Mutating a nanobody against a ferritin-like domain-containing protein

The target is a ferritin-like domain-containing protein from an Actinomycetes bacterium.

Target sequence: MDRRSFVKGTLVAVPGAVVLQSAPAWAQSPGYGSDIDILNYALVAEYFLSEFYRRGKVQMSGKGARYIQSIGDDEDGHIAAITQTIQNLGGSPVQAPGLDYGKALTSQSTFLEFALRFENLFARAYLGAAPAIQNKEILQAAAGIYGVEERHAAIVAQLLGREPEGGVYVGAVNEPTDKATVLKAIEPYLKGAKAATSGAAVTL

Starting nanobody, numbered sequentially along the chain: QVQLVESGGGLVQPGRSLRLSCAASGYTISGPRLAWYRQAPGKQRELVASISGVGSTDYADSVKGRFTISRDNGKNTVYLQMNSLKPEDTAVYYCNVYNQDYWGQGTQVTVSS

Modelled complex:
Amino acid sequence: MDRRSFVKGTLVAVPGAVVLQSAPAWAQSPGYGSDIDILNYALVAEYFLSEFYRRGKVQMSGKGARYIQSIGDDEDGHIAAITQTIQNLGGSPVQAPGLDYGKALTSQSTFLEFALRFENLFARAYLGAAPAIQNKEILQAAAGIYGVEERHAAIVAQLLGREPEGGVYVGAVNEPTDKATVLKAIEPYLKGAKAATSGAAVTL
Amino acid sequence: QVQLVESGGGLVQPGRSLRLSCAASGYTISGPRLAWYRQAPGKQRELVASISGVGSTDYADSVKGRFTISRDNGKNTVYLQMNSLKPEDTAVYYCNVYNQDYWGQGTQVTVSS
Repeated sequence: MDRRSFVKGTLVAVPGAVVLQSAPAWAQSPGYGSDIDILNYALVAEYFLSEFYRRGKVQMSGKGARYIQSIGDDEDGHIAAITQTIQNLGGSPVQAPGLDYGKALTSQSTFLEFALRFENLFARAYLGAAPAIQNKEILQAAAGIYGVEERHAAIVAQLLGREPEGGVYVGAVNEPTDKATVLKAIEPYLKGAKAATSGAAVTL
Repeated sequence: QVQLVESGGGLVQPGRSLRLSCAASGYTISGPRLAWYRQAPGKQRELVASISGVGSTDYADSVKGRFTISRDNGKNTVYLQMNSLKPEDTAVYYCNVYNQDYWGQGTQVTVSS
């Protein structure tokens, strides 16, 4: 049984006042930076998903096309909310990168298989970033988006005819994915605007 | 606070053109999907066109080939070029961040002979 816990460093006047830095390495998350840096990391993921669904919807028809349109609309909603939050914090939202999804957009089945892969990747990215978020309102918003991304994955999995357990979800608790692994996974799809994307990746 | 202000509407004859502008202040619009909507008297507001941060566009079937949405991030402005205007294009036009439920006063476009 793996329970998530937030270990807070407490400034207390005690002997050996090093306790405030005893948090586990993943709780310190040196690769995530500030809440603004984390929001910009999330923003890149949302640009990726939004554009993927917009370009890929031509592969769909009927109710599947409506579902994909609705999912894409949610991703645009996430972009808007994250952008506003970054600006409210006094930060600068990163620009959308150039994107080329290659063979992922060549048929309905490849589009849906990659949609499922990307939704799970980015849901796990939110889960991986969660311990590094310091503002609790931002953490709650990120948890809300995480829940919606998992529902997107479930809809896509059902369009693929997957079984609930083992196909739509696996086990009682999802697994996080760290930032380096997520960025490596999306790197093949980044193009054209590499200078802007490289700046965003370095900042994140 | 986001302020999106529409302009460029007017009265024009059928077949003519108008260019609508939507200027943002206090907010960078380079990332979010932006959209133009319209509402004719007694009708529901409808999406006319949208443009993503990377420049991907979508159009309502009724305006495809006649209207062009564009974005100038340097001027923090989104445009709607409306060509070959028809009387059925008469409406108040609004811009917004896509799928947000906030509406300004819009800009009136009237196409009449």

All structures and outcomes described here are computed predictions, and none comes from an experiment.

The first candidate carries T28→L/S30→T/D58→P, and the modelled interaction gets much weaker. In the starting binder, T28 in CDR1 grazes target T83 and Q87, S30 grazes target Q95, and D58 in CDR2 forms a salt bridge with target K57. The mutant has no reliable placement on the target. Proline removes the charge and restricts the backbone, a plausible cause, although the three effects cannot be separated.

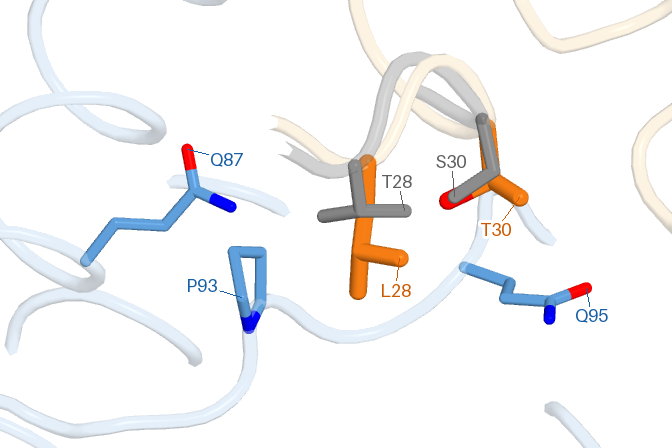
T28→L/S30→T overlaid on the earlier pose near target Q87, P93 and Q95, with old side chains gray, new ones orange and target residues blue. These views use one predicted model apiece and draw its polar contacts as dashes; only those that persist from model to model count as bonds in the text.

S30→I/V54→S/N99→H, also made from the starting design, is favored by the calculation and becomes the best design so far. Binder I30 rests against target Q95 more fully than serine does. S54 exchanges valine's packing against target E51 and A96 for a hydrogen bond to E51. In CDR3, H99 lies against target D73 and hydrogen-bonds to it, where asparagine only brushes it. Elsewhere, binder T28 gains a backbone hydrogen bond to target Q87, P32 shifts from target I79 to A80, and Y98 loses its bond to target Q69. No single mutation can take the credit.

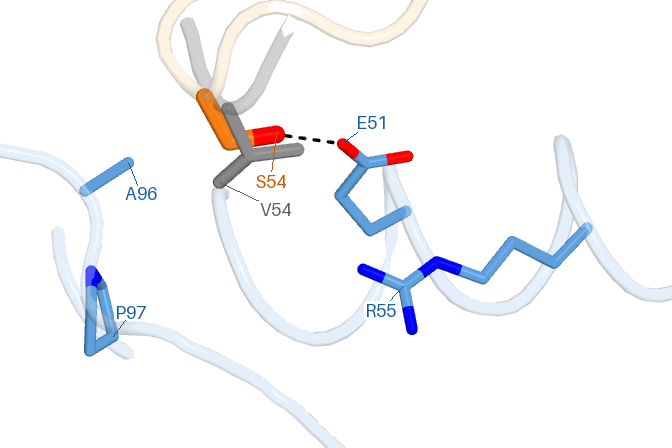
V54→S beside target E51, R55, A96 and P97.

Adding G53→D makes the modelled interaction much weaker. Binder G53 sits just within reach of target A96, and with aspartate there the complex cannot be predicted with confidence. The site may lack room for a side chain, or the loop may need glycine's backbone freedom.

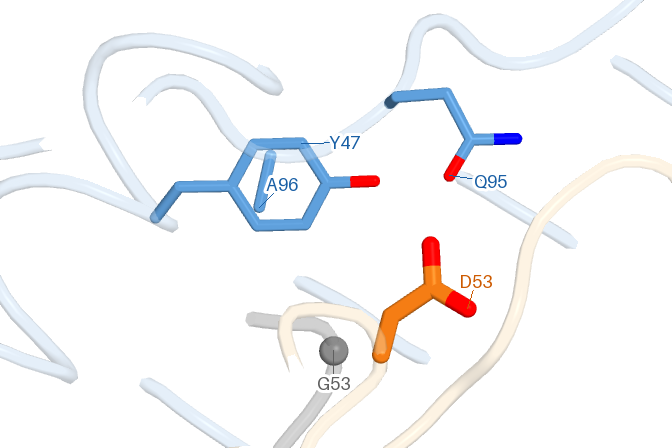
G53→D on the earlier pose, near target Y47, Q95 and A96.

The candidate S52→D/S54→D/Y102→M is strongly disfavored. Beforehand, binder S52 and S54 hydrogen-bond to target E51, and Y102 to target Q84; afterward, no dependable arrangement emerges. Aspartates would replace hydrogen-bond donors with negative charges beside a glutamate, and methionine lacks tyrosine's hydroxyl. Either change could hurt.

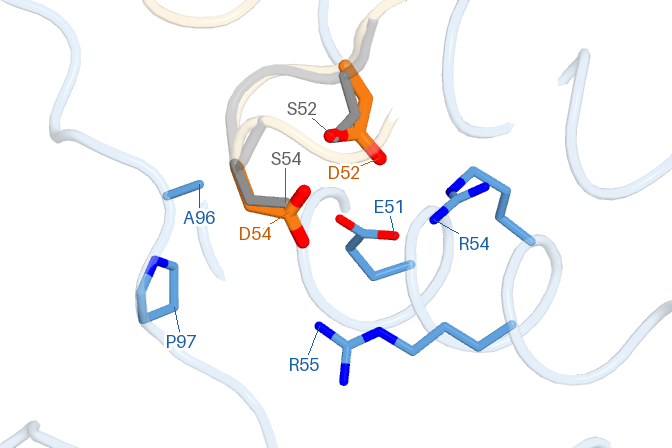
S52→D/S54→D on the earlier pose, with target E51, R54 and R55.

With V97→E, the modelled interaction weakens sharply. Binder V97 makes only marginal contact with target A80, and the mutant's position is uncertain. So small a contact does not explain the loss, though a charge may be poorly accommodated at the base of CDR3.

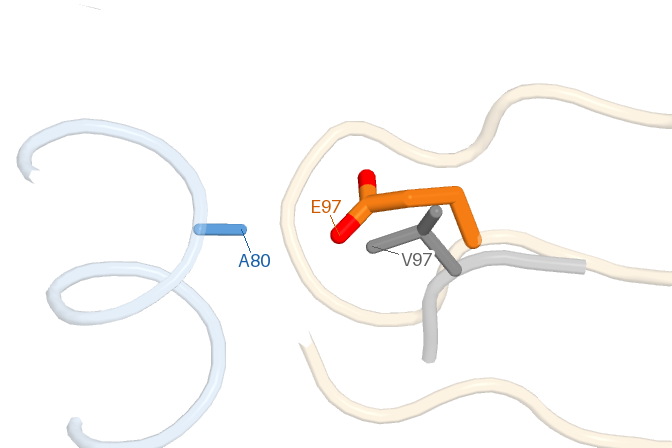
V97→E overlaid near target A80.

The calculation strongly disfavors P32→L. Binder P32 nestles against A80 and T83 on a target helix, whereas the leucine variant finds no convincing fit. Both residues are nonpolar, which suggests that proline's compact shape or its hold on the CDR1 backbone is what matters.

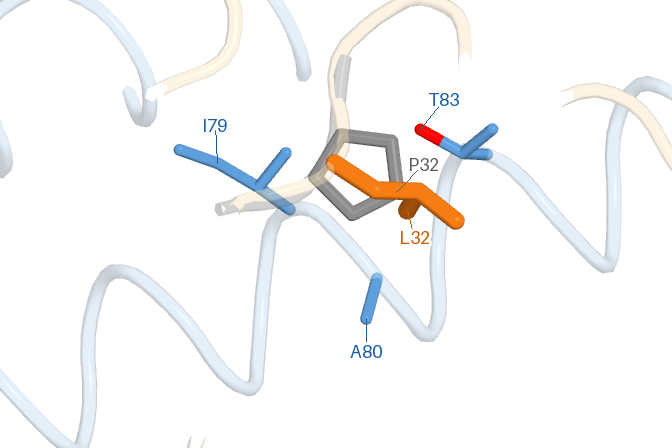
P32→L on the earlier pose, beside target I79, A80 and T83.

G31→L/G53→L/S54→K gives a far weaker modelled interaction. Binder G31 lightly touches target Y47, I79 and T83, G53 borders target A96, and S54 bonds to target E51. The new contacts cannot be read reliably. Lysine could in principle pair with E51, but leucines in place of closely approaching glycines probably crowd the interface.

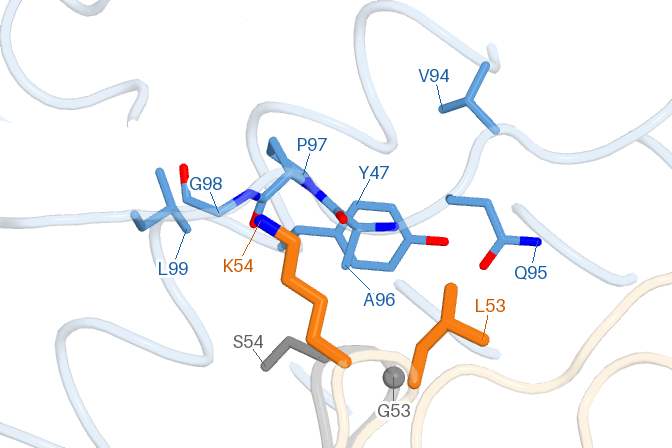
G53→L/S54→K overlaid near target Y47 and the stretch from V94 to L99.

D58→Y is heavily disfavored by the calculation. In the best design so far, binder D58 forms salt bridges with target R54 and K57, and the tyrosine variant yields no trustworthy complex. A bulky neutral ring presumably cannot replace that charge pairing.

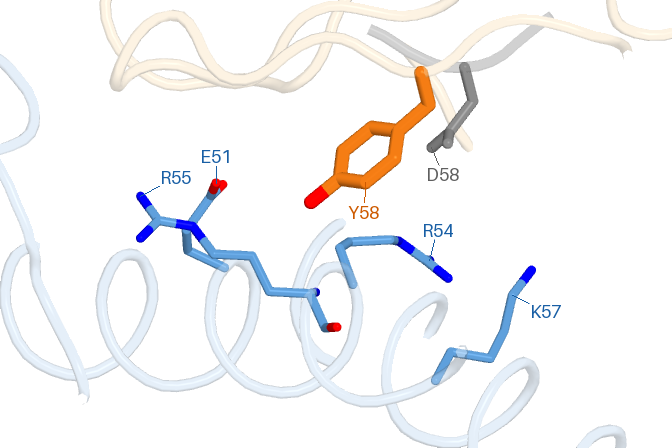
D58→Y with target E51, R54, R55 and K57.

With Y98→E, the modelled interaction gets stronger, and the mutation is carried forward. Binder Y98 hydrogen-bonds to target D73 and lies against D73 and D76, while E98 merely skims target A80. Other binder residues gain packing: Y27 with target Q87, I30 with P93, and H99 with D76. Binder R33 and Q100 lose packing against target D76 and A80, respectively. An acid is an unlikely partner for this acidic patch, so the benefit may come from removing the ring and letting the loops resettle.

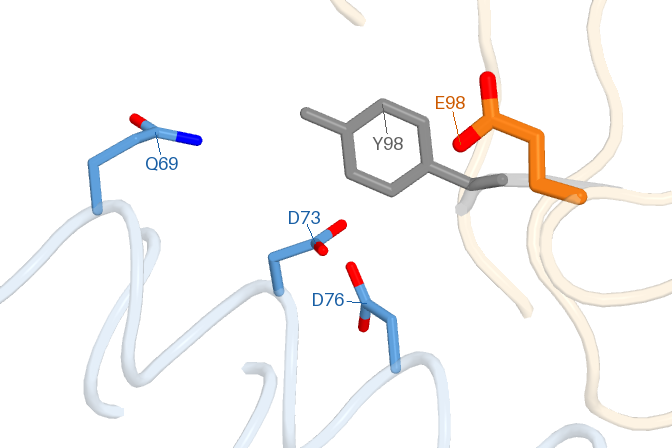
Y98→E with target Q69, D73 and D76.

D58→E leaves the modelled interaction much weaker. Binder D58 at this stage pairs with target R54, and the glutamate variant cannot be placed with confidence. Because the charge is unchanged, the length and geometry of aspartate appear to matter.

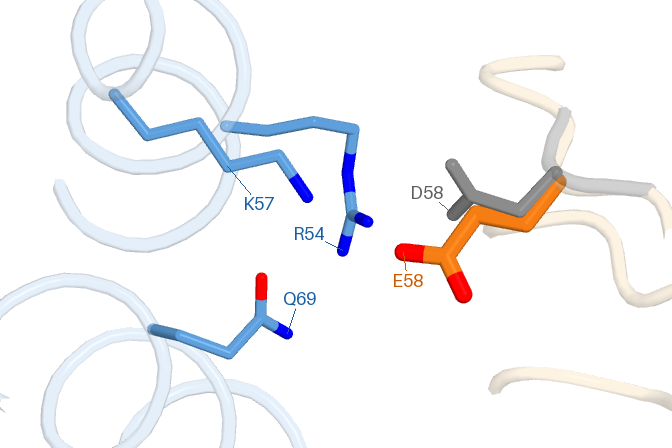
D58→E on the earlier pose, near target R54, K57 and Q69.

The next candidate, I30→L, is strongly disfavored. Binder I30 fits against P93 and Q95 in a target loop, but no clear binding arrangement is predicted with leucine. The two are isomers, so the position of the branch probably affects either packing or the shape of CDR1.

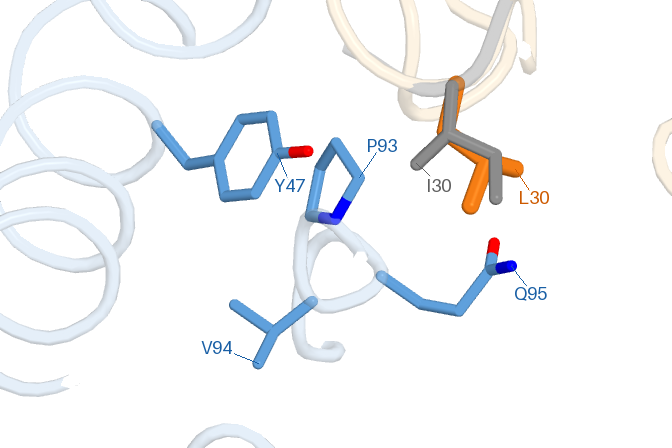
I30→L overlaid beside target Y47, P93, V94 and Q95.

For P32→S/R33→D/H99→R, the modelled interaction becomes far weaker, and the new contacts are uncertain. Binder R33 lies near the like charge of target R54 but forms a salt bridge with target D76, so reversing its charge could trade one repulsion for another. The candidate also gives up P32 against target A80 and T83, and H99 against target D73, D76 and G77. Any of these losses could contribute.

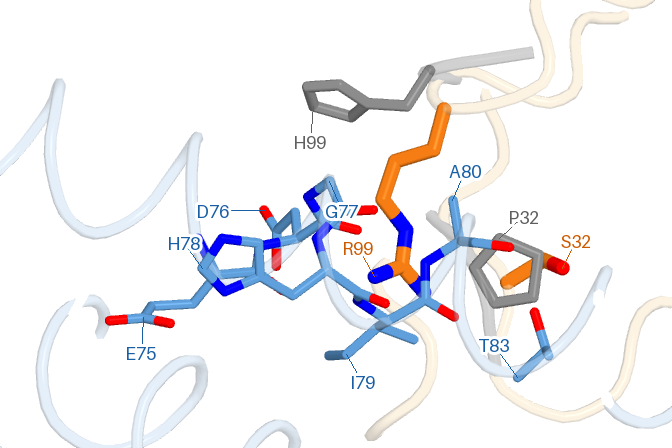
P32→S/H99→R on the earlier pose, along target D76, G77, A80 and T83.

The calculation favors E98→I, making it the best design so far. Like glutamate, binder I98 only skims target A80. Binder H99 loses packing and a hydrogen bond with target D73, while keeping its bond to that residue's backbone. These contacts do not explain the gain. Removing a negative charge near target D73 and D76 may help, as may a better-supported CDR3.

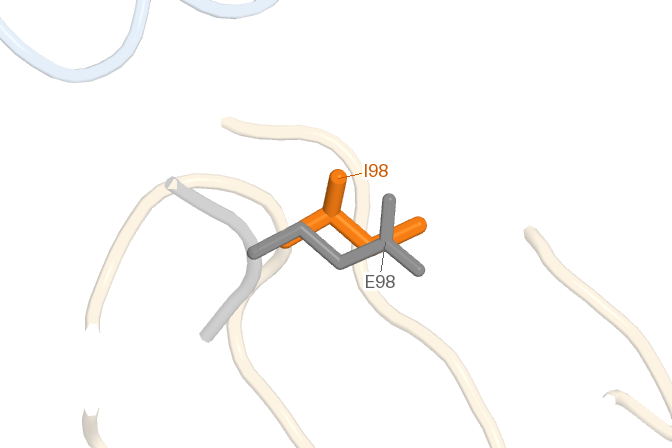
E98→I, with no target residue close enough to be drawn.

S54→P leaves the modelled interaction essentially unchanged, and serine is retained. Binder S54 by now simply rests against target E51, while proline reaches target Y47 and A96 as well. The wider contact brings no predicted advantage, but it suggests that a hydroxyl is dispensable here.

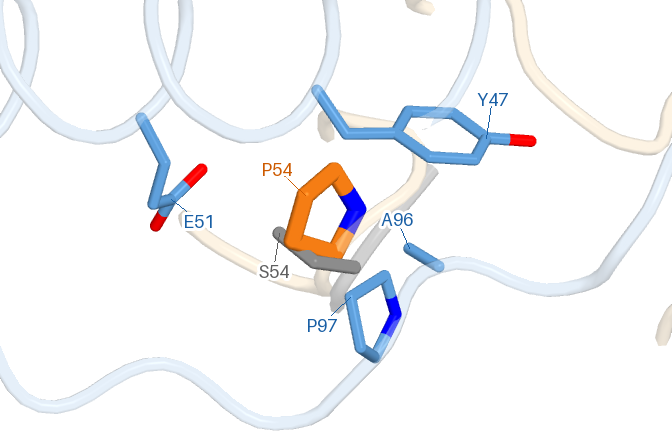
S54→P among target Y47, E51, A96 and P97.

G53→R is disfavored by a wide margin. Glycine's light contact with target A96 gives way to a complex with no dependable geometry. Aspartate fares similarly at this binder position, which points to space or backbone shape more than charge.

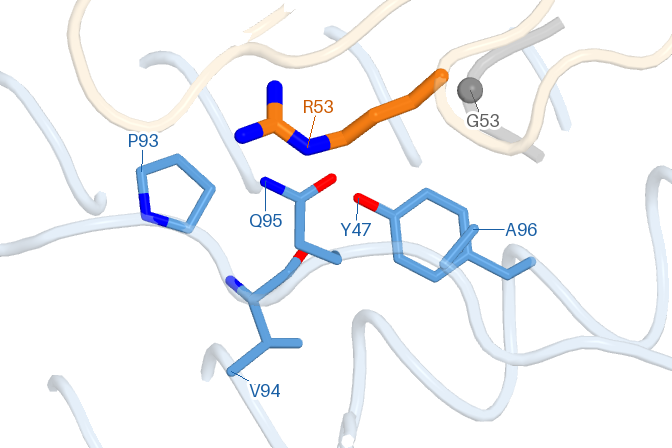
G53→R overlaid near target Y47 and P93 to A96.

With P32→F/H99→Y/Q100→G, the modelled interaction gets much weaker. Beforehand, binder P32 meets target A80 and T83, H99 lies over target D76 and G77, and H99 and Q100 hydrogen-bond to the target backbone at D73 and A80. The mutant cannot be positioned reliably. Larger rings may not fit against this helix, and glycine may loosen CDR3, but their separate effects are unknown.

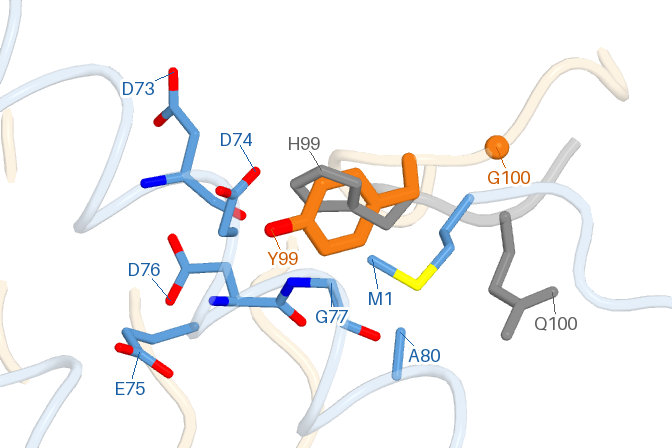
H99→Y/Q100→G on the earlier pose, near target D73, D76, G77 and A80.

The best design overall carries S30→I/V54→S/Y98→I/N99→H. Its interface is confidently predicted, and its modelled interaction is much stronger than that of the starting design.

Final sequence: QVQLVESGGGLVQPGRSLRLSCAASGYTIIGPRLAWYRQAPGKQRELVASISGSGSTDYADSVKGRFTISRDNGKNTVYLQMNSLKPEDTAVYYCNVIHQDYWGQGTQVTVSS

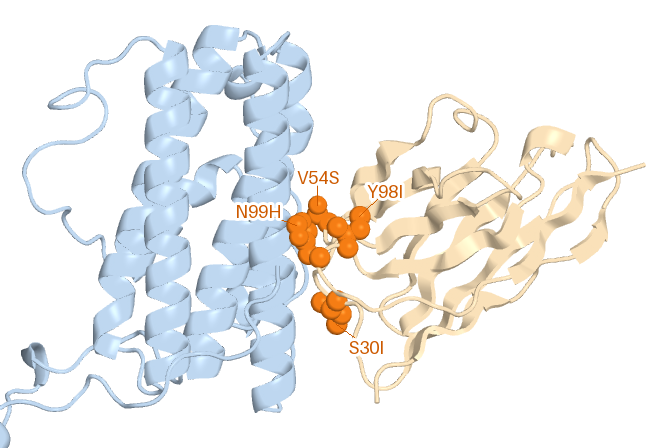
The whole final complex, with the target pale blue, the binder pale orange and side chains that differ from the start as orange spheres.

The predictions favor a binder that fits closely along the target helix from D73 to Q87 and the adjoining loop. In CDR1, that means Y27 and T28 against target Q87, isoleucine at 30 against target P93 and Q95, compact proline at 32 against target A80 and T83, and positive R33 opposite target D76. In CDR3, the favored design has polar H99, Q100 and Y102 hydrogen-bonding along the helix, while framework N73 bonds to target Q95. At binder position 98, isoleucine is preferred to glutamate or tyrosine despite making little contact.

In CDR2, the predictions favor small hydrogen-bond donors at 52 and 56 facing target E51, serine or proline at 54, and aspartate at 58, although its salt bridge is not among the final contacts. They disfavor replacing binder G53, placing glutamate at 97 or leucine at 32, and even the conservative I30→L and D58→E. Acids facing target E51 and extra bulk at binder 31 or 99 also look unfavorable, though that evidence comes only from combined mutations.